# Side-chain requirements for an antibody Fv against the Adar RNA-binding domain

A protein surface that combines basic side chains, hydrophobic groups and exposed backbone poses a mixed chemical problem: a binder must bury nonpolar area while compensating each polar group that it takes out of water. Here that surface belongs to the DRBM domain of the double-stranded RNA-specific editase Adar from Drosophila melanogaster.

Target sequence: QPKNTVAMLNELRHGLIYKLESQTGPVHAPLFTISVEVDGQKYLGQGRSKKVARIEAAATALRSFIQ

Starting Fv: VH: EVQLVESGGGLVQPGGSLRLSCAASGFTFSDFFMNWVRQAPGKGLEWVGEIKSKSNKYTTHYAESVKGRFTISRDDSKNSLYLQMNSLKTEDTAVYYCARLSTDQYWSENPEYYESPWGQGTTVTVSS VL: DIVMTQTPLSLSVTPGQPASISCKSSQSLVYGDDPPEMNWVLQKPGQSPQRLIYEVSKRDSGVPDRFSGSGSGTDFTLKISRVEAEDVGVYYCMQAENLATFGQGTKLEIK

Predicted complex (target, then binder):
Amino acid sequence: QPKNTVAMLNELRHGLIYKLESQTGPVHAPLFTISVEVDGQKYLGQGRSKKVARIEAAATALRSFIQ
Amino acid sequence: EVQLVESGGGLVQPGGSLRLSCAASGFTFSDFFMNWVRQAPGKGLEWVGEIKSKSNKYTTHYAESVKGRFTISRDDSKNSLYLQMNSLKTEDTAVYYCARLSTDQYWSENPEYYESPWGQGTTVTVSS
Amino acid sequence: DIVMTQTPLSLSVTPGQPASISCKSSQSLVYGDDPPEMNWVLQKPGQSPQRLIYEVSKRDSGVPDRFSGSGSGTDFTLKISRVEAEDVGVYYCMQAENLATFGQGTKLEIK
């Protein structure tokens, strides 16, 4: 199993804060948007759960490190 | 040390006004939603209202029993939360607490984001 | 409005015996895969309320392991495996998923 992106990002930066930016859609099928701020830059992720949205936000942030 | 301290309670006649304050310390106040909760003598806890953080545009919500009469505000530069109470009624008699109630808007390694502090309360008495 | 209903409203327990408090919500507290903001708060005599349990079953720091929370959907329970004198007070369940609402409270006394 590959290591999840939140764990990977934590290895690069400590003290990160993920924030719920919005919850849209119907109650039984919500869409969550979560951000993480890394080195002064905000990265967004979306998902059907807050956990998935956090994983996606971290993935977005990690892609910036590869470039 | 995390601390919330309410002040401004007192005796007031029906129809009067009163402004409560809550001073916060020991945590990054601007990051968190803040709440007022009250407790009438011999009764249970009743949520009064919430004000969100700056990043959530300071949006407020109120219990139906106080909507239109009470206004919550905050001043992040002073780490202070306020409750303006107008058109007071005898049923508003209570101890008023400020508190952090919800913690599922942030996720962090910093344990500060999972704390739920309550103040010691300030007493409001509305009586002829 | 989500109504939280506690039973019993009063409980008298012999020291060392278990206690159980039920809390039912008027609407299901299920939002995807995430645990709901369903908390247990204790108000000891003459003190301010203090949270014991958050997200259904997670104990706050310093809360003894004899306290446990469980439940899902509309049905939630706080259990104290062995009641001690320091446990007296009023226990409230509350939800913070959609604004906040409290149960009526359960007064725990030592017999």

All structures are predicted, and every binding outcome is inferred from them without measurement. Binder residues are marked VH or VL, and unmarked residues belong to the target. Numbering is sequential along each chain and follows no antibody scheme. Each candidate is made from, and compared with, the working design, the best one so far.

## The interface rim and CDR-H2

The first candidate, carrying VH E109D, VL G32K and VL M38L, is predicted to outperform the starting design in binding the target. In CDR-H3, VH Glu109 hydrogen-bonds to His14 and the Gly15 backbone, whereas the shorter aspartate only grazes Gly15 and Leu16. In CDR-L1, VL Lys32 comes just within reach of Arg48 and Ser49, and VL position 38 makes no stable contact before or after. These contacts do not explain the gain. All three replacements are kept.

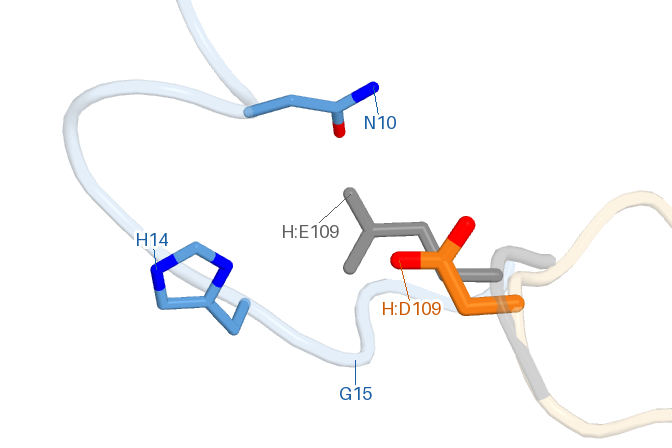
VH E109D near target Asn10, His14 and Gly15, with the old side chain gray, the new one orange and target residues blue. Dashes in these pictures mark polar contacts in a single prediction; the text follows the consensus of the predictions, so the two can differ.

Modelling indicates that VH N56M, VH Q105N and VL V30D together greatly weaken the interface. VH Met56 rests against Leu20 and Ser22, where asparagine made only glancing contact with the strand, and VL position 30 stays off the target. However, VH Asn105 lies against Lys50 and lacks glutamine's main-chain hydrogen bond to Leu20. VH Asp104 also loses its Lys50 salt bridge, suggesting that CDR-H3 is poorly seated. The set is discarded.

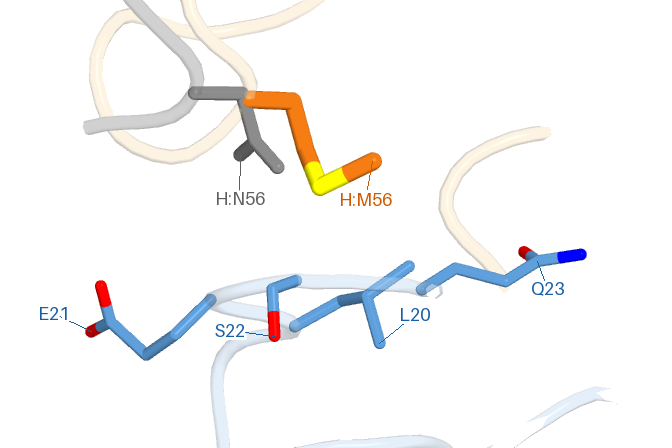
VH N56M beside target Leu20, Glu21, Ser22 and Gln23.

Carrying VH S55K, VL K32L and VL D34Y, the Fv is predicted to be a much weaker binder than the working design. No reliable bound arrangement emerges, so the new contacts are unknown. Removing VL Asp34, which hydrogen-bonds to the backbone of helix residues Lys50 and Lys51, may be costly, as may placing VH Lys55 near Lys19. None of the three is retained.

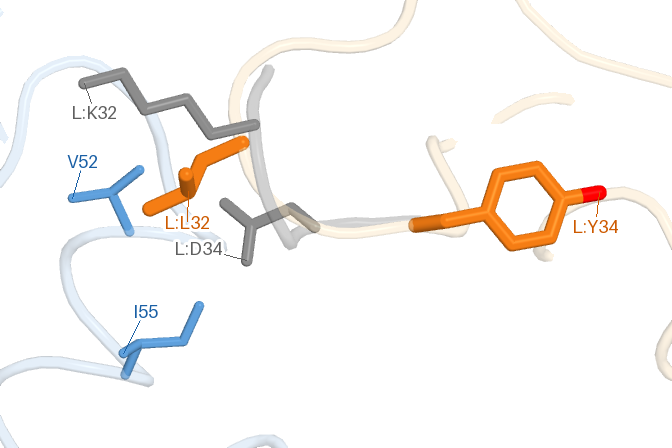
VL D34Y and VL K32L with target Val52 and Ile55, the old binder laid onto the new pose.

## Contacts around target Ile17 and Lys19

Together, VH S108V, VL Y31G and VL K32E push predicted binding sharply downward. VH Val108 still touches Ile17 but has no hydroxyl to replace serine's hydrogen bond to the Leu16 backbone, and VH Tyr113 leaves Ile17. VL position 31 has no stable contact in either form, and VL Glu32 only brushes Ser49. New contacts elsewhere, including a salt bridge from VL Glu97 to Lys50, apparently fail to compensate. The working design stands.

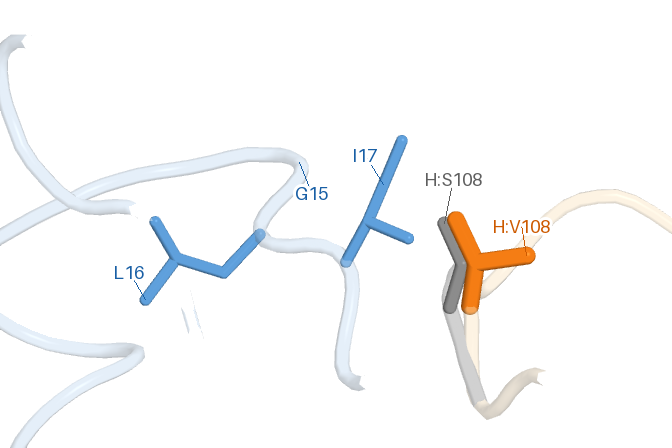
VH S108V beside target Gly15, Leu16 and Ile17.

If VH S55K and VH D109T are made, binding is expected to be far poorer. Both original residues touch the target only lightly, VH Ser55 at Lys19 and Glu21 and VH Asp109 at Gly15 and Leu16, yet the candidate cannot be placed with confidence and is dropped. Repulsion between VH Lys55 and Lys19 is again plausible, although that replacement is not tested alone.

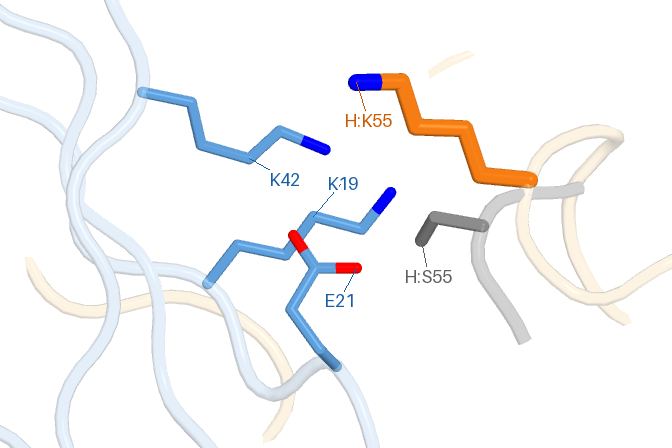
VH S55K with target Lys19, Glu21 and Lys42.

The candidate with VH S55D and VL D33A is predicted to underperform the working design. VH Asp55 gains a salt bridge to Lys19, but VL Ala33 gives up aspartate's contact with Lys51, and neighbouring VL Asp34 loses its bond to the Lys51 backbone. The looser hold on the helix may outweigh the new charge pair. Neither replacement is kept.

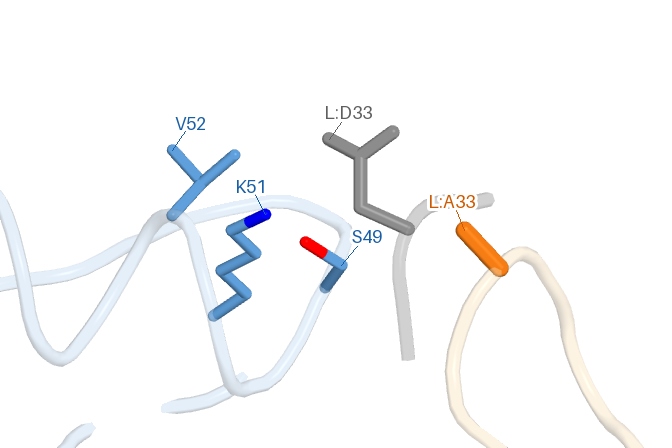
VL D33A beside target Ser49, Lys51 and Val52.

## CDR-H3 along the target strand

Modelling indicates that VH W107I with VL Y31M severely weakens the interface. VH Trp107 pairs its backbone with Tyr18, while its side chain sits among Tyr18, Leu20, Ile34, Lys50 and Arg54. VL Tyr31 has no stable contact at this stage. The candidate yields no dependable pose and is set aside. Isoleucine is probably too small to span strand and helix as the indole does.

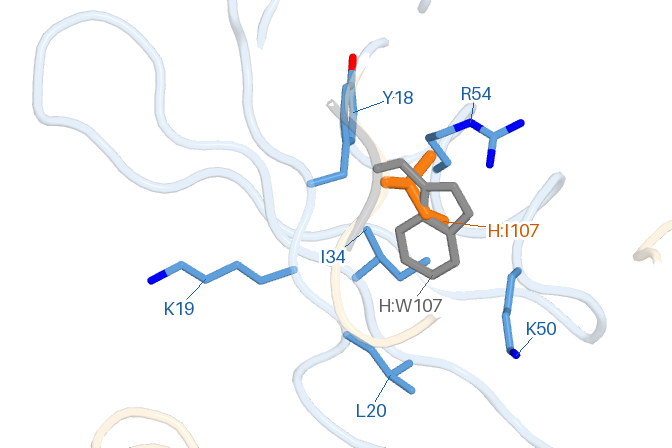
VH W107I among target Tyr18, Leu20, Ile34, Lys50 and Arg54.

Carrying VH Y106I and VL N98R, the Fv is predicted to be a much stronger binder than the working design. VH Tyr106 lies against Lys19 alone, whereas isoleucine contacts both Ile17 and Lys19. A branched aliphatic group plausibly suits the surface formed by an isoleucine and a lysine's hydrocarbon stem. VH Asp104 adds a backbone hydrogen bond to Lys50, and VL Tyr31 bonds to the Arg48 backbone. VL position 98, in CDR-L3, has no stable contact either way, though an indirect contribution remains possible. Both replacements are carried forward.

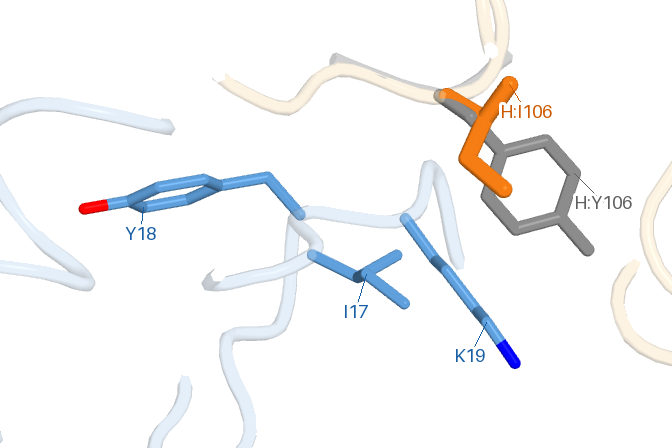
VH Y106I beside target Ile17, Tyr18 and Lys19.

In combination, VH Q105D and VH I106Y drive predicted binding steeply downward. In the working design, VH Gln105 pairs with the Leu20 backbone and VH Ile106 covers Ile17 and Lys19, but the candidate has no trustworthy pose for comparison. Losing the aliphatic contact and adding a charge beside the paired backbones could both contribute. The pair is rejected.

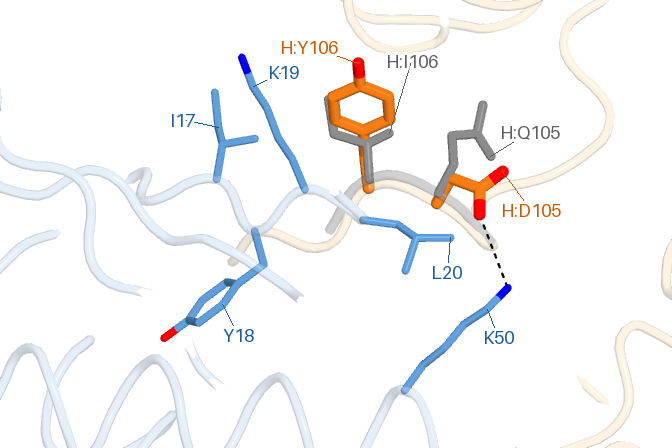
VH Q105D and VH I106Y with target Ile17, Lys19, Leu20 and Lys50.

## CDR-L1 at the start of the helix

If VH D109L, VL D33H and VL D34E are made, binding is expected to be much poorer. VH Leu109 trades a hydrogen bond to the Gly15 backbone for contact with Asn10. VL His33 still touches Lys51 but lacks aspartate's bond to Ser49. VL Glu34 reaches Arg54 in a salt bridge and keeps the bond to the Lys51 backbone, while losing that to Lys50. Short carboxylates suit the exposed amides at the start of a helix, so longer side chains may spoil the fit. The working design is unchanged.

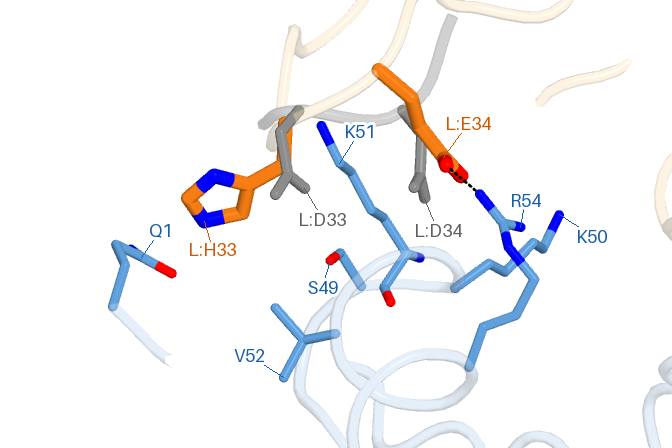
VL D34E and VL D33H with target Ser49, Lys50, Lys51 and Arg54.

## CDR-H2 and CDR-H3 around target Leu20

The candidate carrying VH N56M, VH Q105N and VL V30E is predicted to slightly outperform the working design. VH Met56 turns marginal contacts into packing along Leu20, Glu21 and Ser22. VH Asn105 keeps the main-chain bond to Leu20 and also rests against that residue, VH Ser55 bonds to its backbone, and VL Glu30 makes no stable contact. All three replacements are adopted. The same VH pair fared badly with VL V30D, before VH Y106I and VL N98R were present, so its effect appears to depend on context.

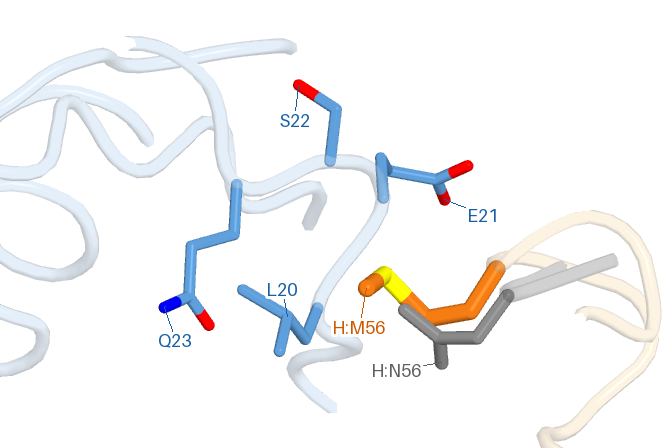
VH N56M with target Leu20, Glu21, Ser22 and Gln23.

Modelling indicates that VH M56E, VH I106Y and VL D33Y greatly weaken the interface. They alter the strand contacts of VH Met56 and VH Ile106 and remove the VL Asp33 carboxylate that bonds to Ser49. VH Glu56 might also repel Glu21. Without a credible bound structure the causes cannot be separated, and the set is discarded.

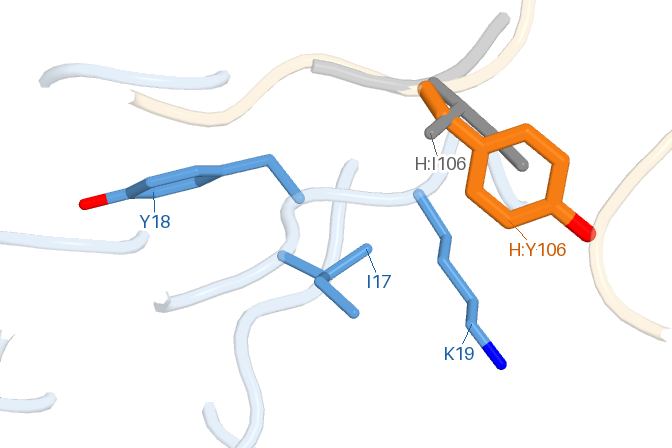
VH I106Y beside target Ile17, Tyr18 and Lys19.

Carrying VH M56L and VH W107V, the Fv is predicted to be a far weaker binder than the working design. VH Leu56 touches only Leu20. VH Val107 preserves the backbone pairing with Tyr18 but, of tryptophan's packing partners, retains only Arg54. As with isoleucine at this position, the result suggests that a small aliphatic group cannot substitute for the broad ring. Neither replacement is kept.

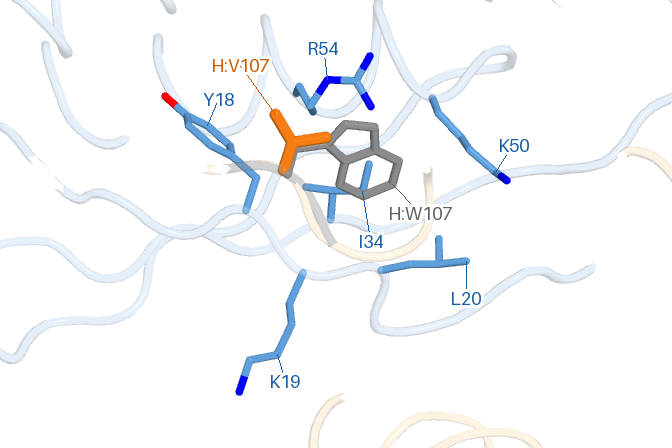
VH W107V among target Tyr18, Leu20, Ile34, Lys50 and Arg54.

Together, VH I106Y and VL E97G push predicted binding downward. VH Tyr106 keeps Lys19 but loses Ile17, and VH Asn105 no longer rests against Leu20. VL position 97 has no stable contact before or after, and new contacts from VL Arg98 to Val27 seem insufficient to compensate. The candidate is dropped. Every comparison at VH position 106 favors isoleucine over tyrosine, although none isolates it.

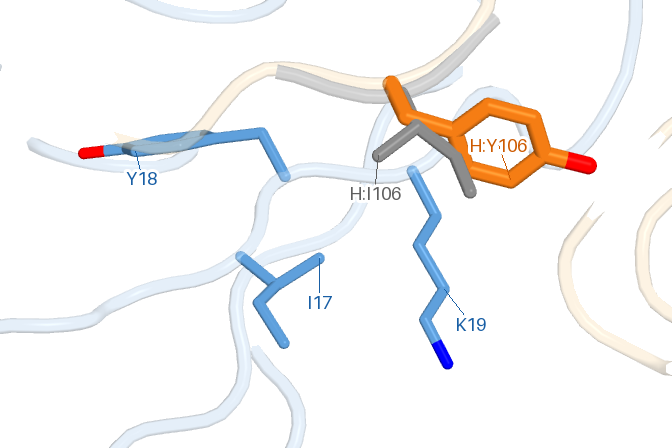
VH I106Y with target Ile17, Tyr18 and Lys19.

## The whole interface

The best design is the eleventh candidate, which combines VH N56M, Q105N, Y106I and E109D with VL V30E, G32K, M38L and N98R. Its interface is confidently modelled, and it is predicted to bind far better than the starting Fv.

Final Fv: VH: EVQLVESGGGLVQPGGSLRLSCAASGFTFSDFFMNWVRQAPGKGLEWVGEIKSKSMKYTTHYAESVKGRFTISRDDSKNSLYLQMNSLKTEDTAVYYCARLSTDNIWSDNPEYYESPWGQGTTVTVSS VL: DIVMTQTPLSLSVTPGQPASISCKSSQSLEYKDDPPELNWVLQKPGQSPQRLIYEVSKRDSGVPDRFSGSGSGTDFTLKISRVEAEDVGVYYCMQAERLATFGQGTKLEIK

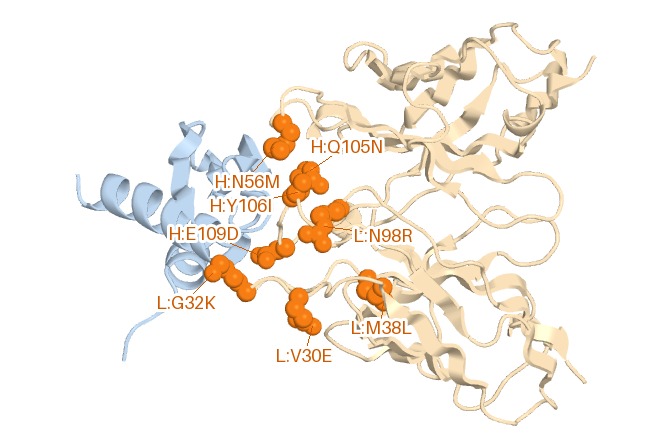
The final complex, with the target pale blue, the binder pale orange and side chains that differ from the start as orange spheres.

The predictions favor a CDR-H3 that pairs its backbone with Tyr18 and Leu20 through VH positions 107 and 105. Its preferred side chains are a large aromatic at VH Trp107 between strand and helix, a branched aliphatic at VH Ile106 over Ile17 and Lys19, and a carboxylate at VH Asp104 against Lys50. On one flank, flexible VH Met56 follows the strand from Leu20 to Ser22, small VH Ser55 bonds to the backbone, and VH Asp31 pairs with Lys19. On the other, the short carboxylates of VL Asp33 and VL Asp34 engage Ser49 and the start of the helix.

Although the evidence comes from combined replacements, the predictions disfavor shrinking VH Trp107, restoring VH Tyr106, placing a charge at VH positions 55, 56 or 105, and replacing VL Asp33 or VL Asp34. Against this basic surface, they favor preserving backbone hydrogen bonds and close packing over trading them for new salt bridges.